Side-chain requirements of a minibinder against a Bacillus manliponensis BIG2 domain-containing protein

The target, a BIG2 domain-containing protein from Bacillus manliponensis, or possibly one domain of it, has the sequence: MTPLQSKLSSRIATSYAKIYKTPNYHSSLPSSVTPVIGIYVNLEKLKVKIGHTVSVSAAVLPLHATNTKITWKNMHPHIASMKVQGNTATVTGKQAGQAVLIATTADNGFRDLCIVHVQPYMTKRD

The starting design, a minibinder of 64 residues, has the sequence: DNYIEVEAKILALVEDENGDSWIFEFGFHVETENGIVSSSELISKRYKEIKSQVPDDFKIIKIV

The site consists largely of two stretches of the target, one from Ser10 to Thr22 and the other from Tyr40 to Lys47. The binder's first strand pairs with the latter through backbone hydrogen bonds, its second strand pairs with the former, and its helix lies against target Ile12 and Thr14. All structures and effects described here come from a structural model and remain unverified by experiment. Each variant carries one mutation in the binder and is compared with the reference, the most favorable design up to that point, which is initially the starting design.

V6T is predicted to be strongly damaging. Binder Val6, in the first strand, rests against target Leu43 and Leu46, whereas the variant cannot be placed reliably on the target. Threonine has nearly the shape of valine, so the likely cause is the hydroxyl group that it brings into a hydrophobic contact.

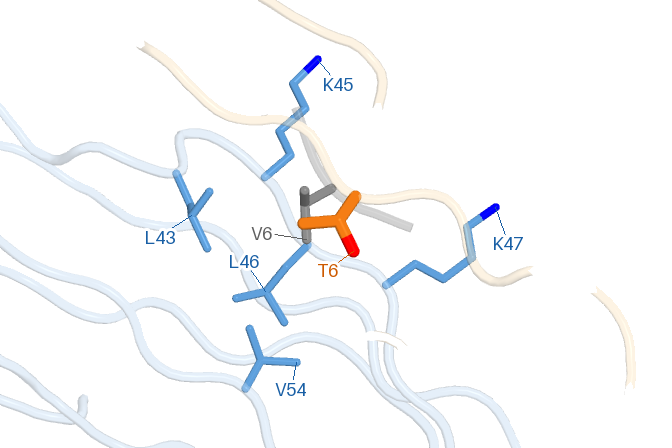
V6T superposed on the reference pose near target Leu43, Leu46 and Val54, with the old side chain in gray, the new one in orange and target residues in blue. Only one of the repeated predictions is pictured each time, with dashes for its possible hydrogen bonds; the text follows the consensus of the predictions, so the two can differ.

With A8Y, predicted affinity decreases. Ala8, further along the same strand, only grazes target Asn42 and Leu43, and with tyrosine the binding mode becomes uncertain. The sparse contact need not mean that there is space to fill, and the ring may simply not fit.

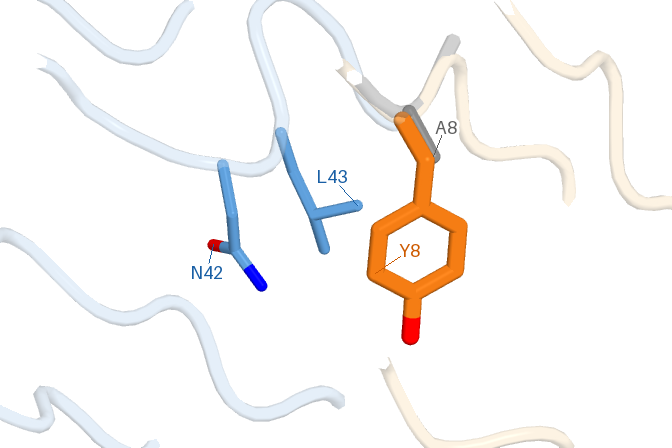
A8Y superposed on the reference pose, with target Asn42 and Leu43.

V30Y is predicted to be damaging. Val30, in the second strand, lies against target Ile12, and the model finds no dependable complex for the variant. A compact aliphatic group probably suits this surface better than a long aromatic one with a polar tip.

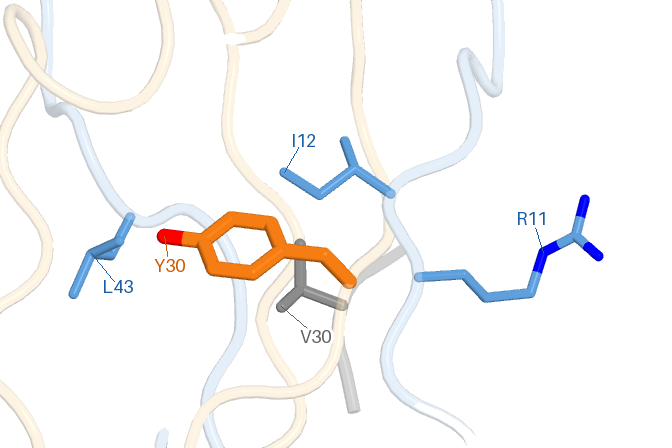
V30Y with target Arg11, Ile12 and Leu43.

Predicted affinity increases with N34Q, which becomes the reference. Asn34, in the loop after the second strand, touches target Leu8, while Gln34 has no consistent partner in this variant. Neighboring Glu33, however, gains a backbone hydrogen bond with target Ser9, and binder Asp1 and Asn2 lose their hydrogen bonds to target His52. The benefit may therefore be indirect, arising from a slightly longer run of strand pairing.

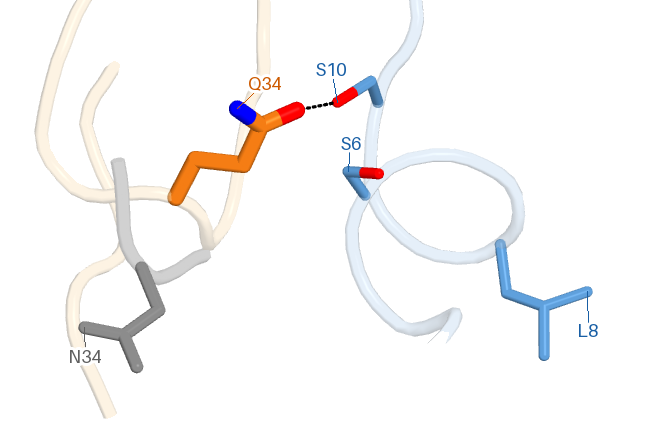
N34Q with target Ser6, Leu8 and Ser10.

L11M is predicted to be damaging. Leucine and methionine at this first-strand position both contact target Tyr40, and binder Thr32 even gains a hydrogen bond to the backbone of target Ser9. The contacts do not account for the result, although the more flexible methionine may cost more to immobilize.

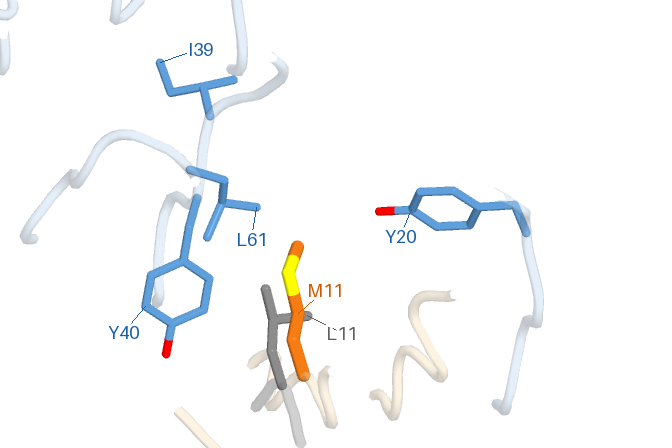
L11M with target Tyr20, Ile39, Tyr40 and Leu61.

E7D is predicted to be advantageous and is carried forward alongside N34Q. Asp7 retains the first strand's backbone pairing with target Glu44 and Lys45 and its contact with Lys45, but gives up the hydrogen bond that Glu7 makes to target Ser15. Ser15 also exchanges binder His29 for Gly27 as a partner. The shorter acid may let the second strand settle differently, though the contacts offer no firm explanation.

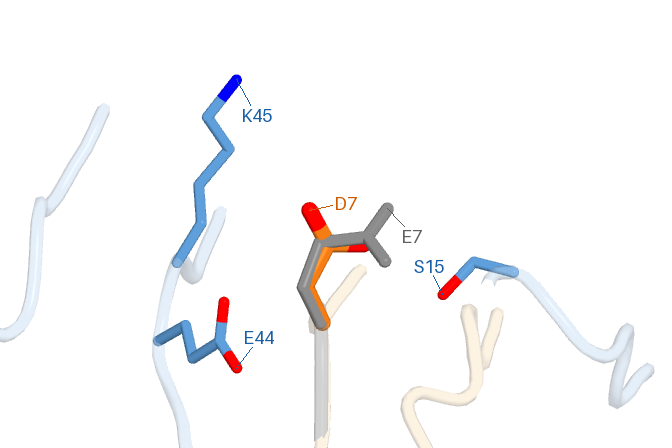
E7D with target Ser15, Glu44 and Lys45.

A8I causes a large decrease in predicted affinity. The light contact of Ala8 with target Asn42 and Leu43 gives way to a complex that cannot be modelled with confidence. Together with A8Y, this suggests that position 8 has little room. Size alone is not the whole explanation, since isoleucine is smaller than tyrosine, and branching next to the backbone may be especially awkward.

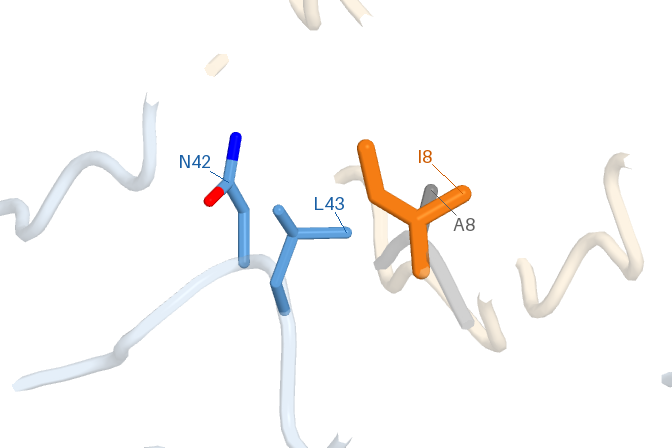
A8I with target Asn42 and Leu43.

For Y3K, predicted affinity decreases. Tyr3, in the N-terminal loop, only brushes target His52, whereas Lys3 lies near target Arg11, where the like charges plausibly repel. Backbone-mediated hydrogen bonds from binder Ser21 to target Thr22 and from binder Gly27 to target Ser15 also disappear.

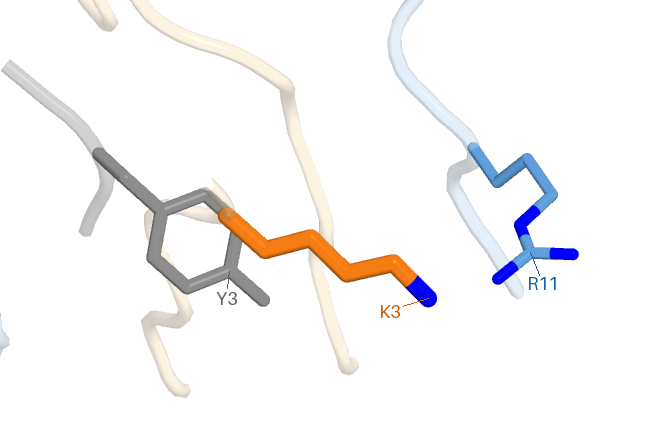
Y3K with target Arg11, the earlier binder superposed on the new pose.

G19V is predicted to be highly damaging. Gly19, at the start of the second strand, makes no persistent contact with the target, yet the valine variant has no well-defined binding mode. The cause may lie within the binder, because glycine permits backbone angles that valine disfavors and the chain reverses direction near here.

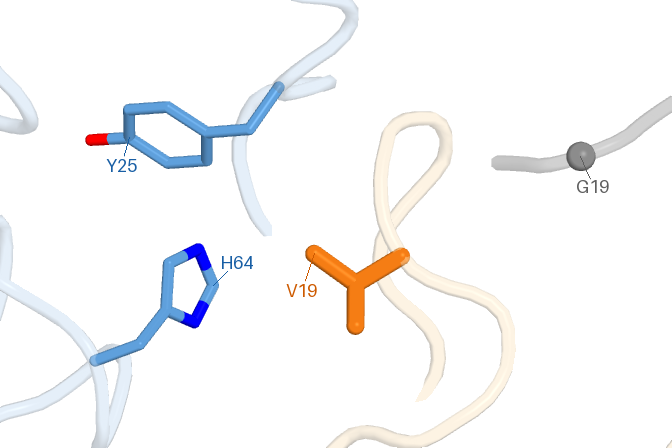
G19V superposed on the reference pose, with target Tyr25 and His64.

Predicted affinity decreases sharply with I23L. Ile23, in the second strand, pairs with the backbone of target Tyr20 and lies against Tyr20 and Thr22, while the leucine variant yields no trustworthy placement. The two residues are isomers, so shape is the probable issue: isoleucine branches at the beta carbon, which favors strands and may fit this surface more closely.

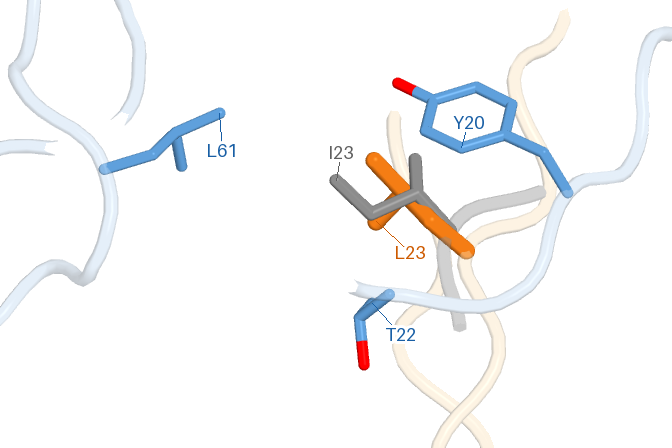
I23L with target Tyr20, Thr22 and Leu61.

G27V is predicted to be severely damaging. Gly27, in the middle of the second strand, forms backbone hydrogen bonds with target Ser15 and Tyr16, and with valine the arrangement of the complex is unresolved. The chains presumably approach too closely here to admit a branched side chain.

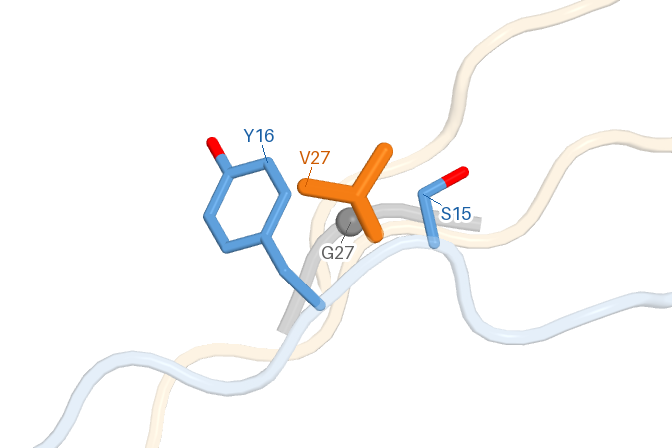
G27V with target Ser15 and Tyr16.

The helix mutation L42F decreases predicted affinity. Phe42 contacts target Ile12 as Leu42 does, and new interactions appear elsewhere, including a hydrogen bond from binder Glu15 to target His26. However, binder Ile4 leaves target Val54, and binder Glu5 loses its backbone pairing with target Lys47. The larger ring may shift the binder enough to loosen this end of the first strand.

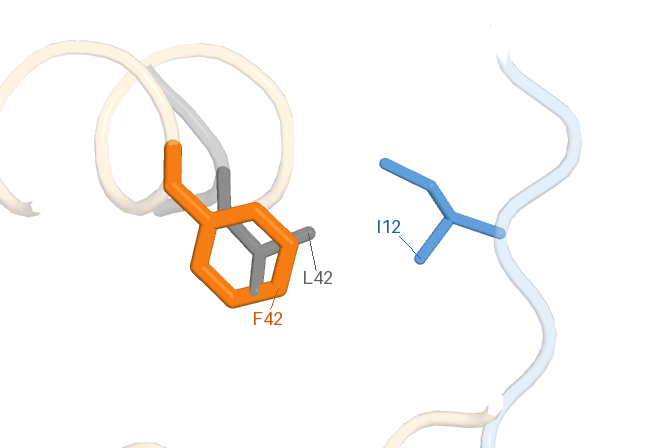
L42F with target Ile12, the earlier binder superposed on the new pose.

I10L is predicted to be damaging. Ile10, in the first strand, has marginal contact with target Tyr40, and Leu10 keeps no regular contact at all. In the helix, Arg46 loses its hydrogen bond to the backbone of target Ile12, and Glu49 no longer rests on target Thr14. These distant changes suggest that Ile10 supports the internal packing that positions the helix.

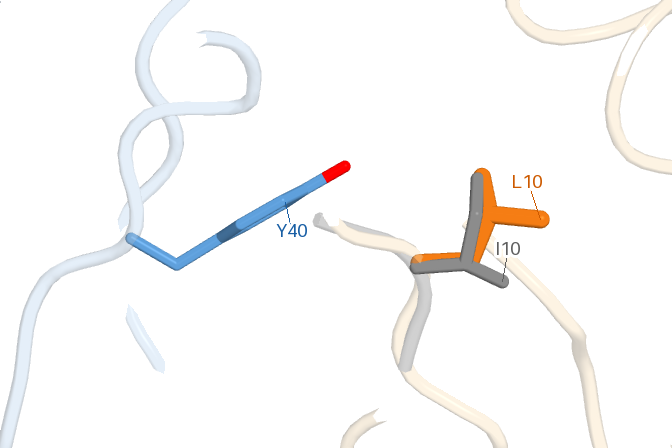
I10L with target Tyr40.

With F28Y, the decrease in predicted affinity is large. Phe28, in the second strand, covers target Ile12 and Thr14, but the variant cannot be positioned with any certainty. Only a hydroxyl group is added, so the tip of the ring probably occupies a tight or nonpolar space.

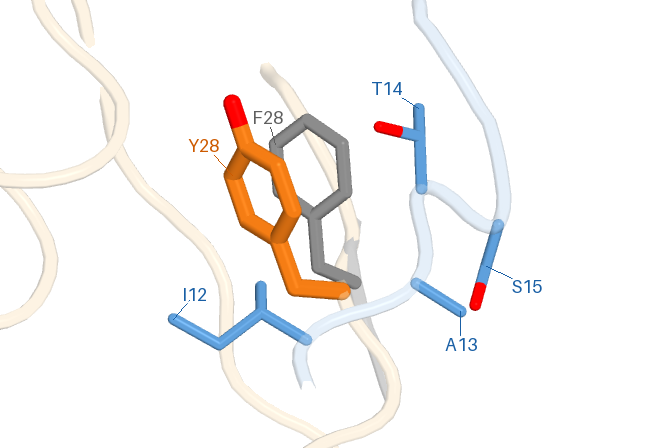
F28Y with target Ile12, Ala13, Thr14 and Ser15.

K62E is predicted to be strongly advantageous and joins the reference. Lys62, in the third strand, contacts target Leu63. Glu62 keeps that contact, adds one with target Pro62, and hydrogen bonds to the Leu63 backbone, whose amide can donate to a carboxylate but not to a lysine ammonium group. This new anchor plausibly explains the gain. Meanwhile, binder Leu13 moves from Leu63 to Pro62, binder Glu15 bonds to target His26, and binder Asp20 loses its salt bridge with target Lys21.

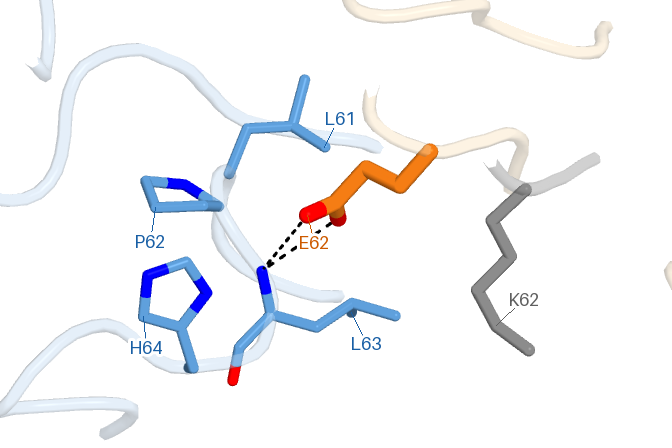
K62E with target Leu61, Pro62, Leu63 and His64.

Predicted affinity decreases with E31R. Both residues at this second-strand position pair with the backbone of target Arg11, but binder Glu33 loses its pairing with target Ser9, and the bond between binder Glu15 and target His26 is also lost. A positive charge beside Arg11 is a plausible cause, although no direct repulsion is evident in the contacts.

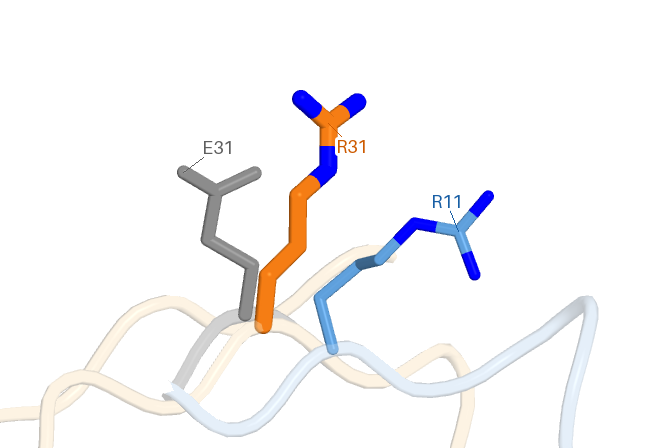
E31R with target Arg11.

W22E is predicted to be very damaging. Trp22, in the second strand, spreads across target Ile19, Tyr20 and Lys21, and without it no convincing complex emerges. Glutamate could in principle pair with Lys21, but that apparently cannot replace the broad nonpolar surface of the indole ring.

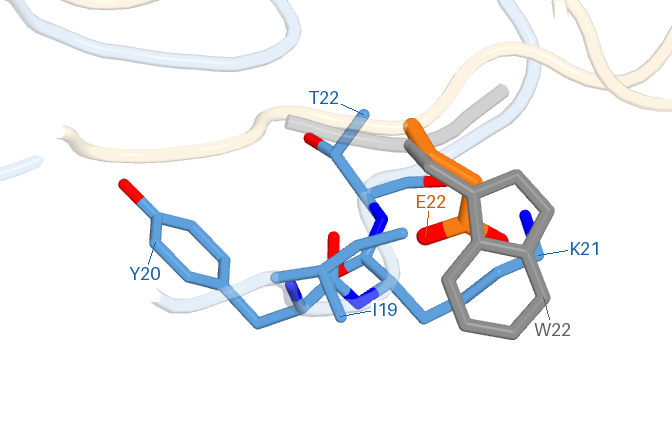
W22E superposed on the reference pose, with target Ile19, Tyr20, Lys21 and Thr22.

F28I decreases predicted affinity. Whereas Phe28 sits firmly against target Ile12 and Thr14, Ile28 only skims the stretch from Ile12 to Ser15. Contacts of binder Ile4 with target Val54 and binder Glu49 with Thr14 are also lost. Considered with F28Y, this suggests that the position needs the bulk of a ring without a polar addition.

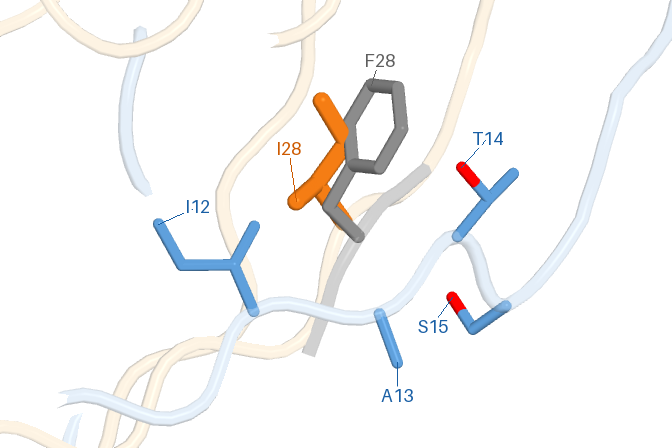
F28I with target Ile12, Ala13, Thr14 and Ser15.

The best design overall is E7D+N34Q+K62E, which has a confidently modelled interface and a much higher predicted affinity than the starting design. Its sequence is: DNYIEVDAKILALVEDENGDSWIFEFGFHVETEQGIVSSSELISKRYKEIKSQVPDDFKIIEIV

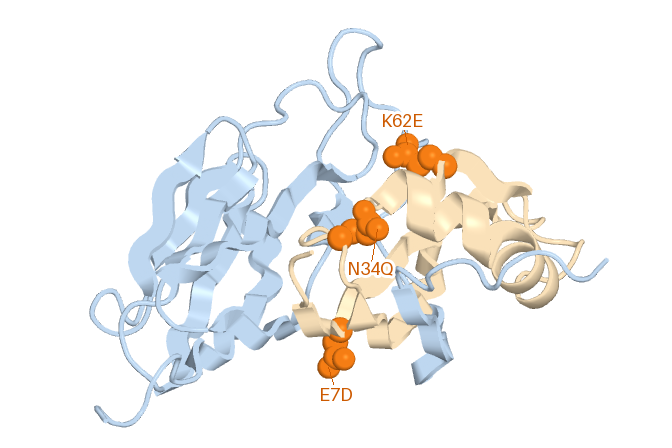
The final complex, with the target in pale blue, the binder in pale orange and the side chains that differ from the start as orange spheres.

The predictions favor a binder that pairs its strands with both stretches of the target and covers the adjacent side chains with closely fitted nonpolar groups. The binder's Val6 serves target Leu43 and Leu46, Trp22 serves Ile19 to Lys21, and Ile23 serves Tyr20 and Thr22, while Phe28, Val30 and Leu42 surround target Ile12. Leucine is preferred to methionine at binder position 11, and isoleucine to leucine at position 10. Binder positions 8, 19 and 27 are best left small, as alanine, glycine and glycine.

Among polar residues, the predictions favor glutamate at binder position 62, where it reaches the backbone of target Leu63, aspartate at position 7 beside target Lys45, and glutamine at position 34, which bonds to target Ser9 in the final complex. They disfavor hydroxyl or charged groups in the nonpolar contacts, added bulk where the chains lie close, and positive charge near target Arg11.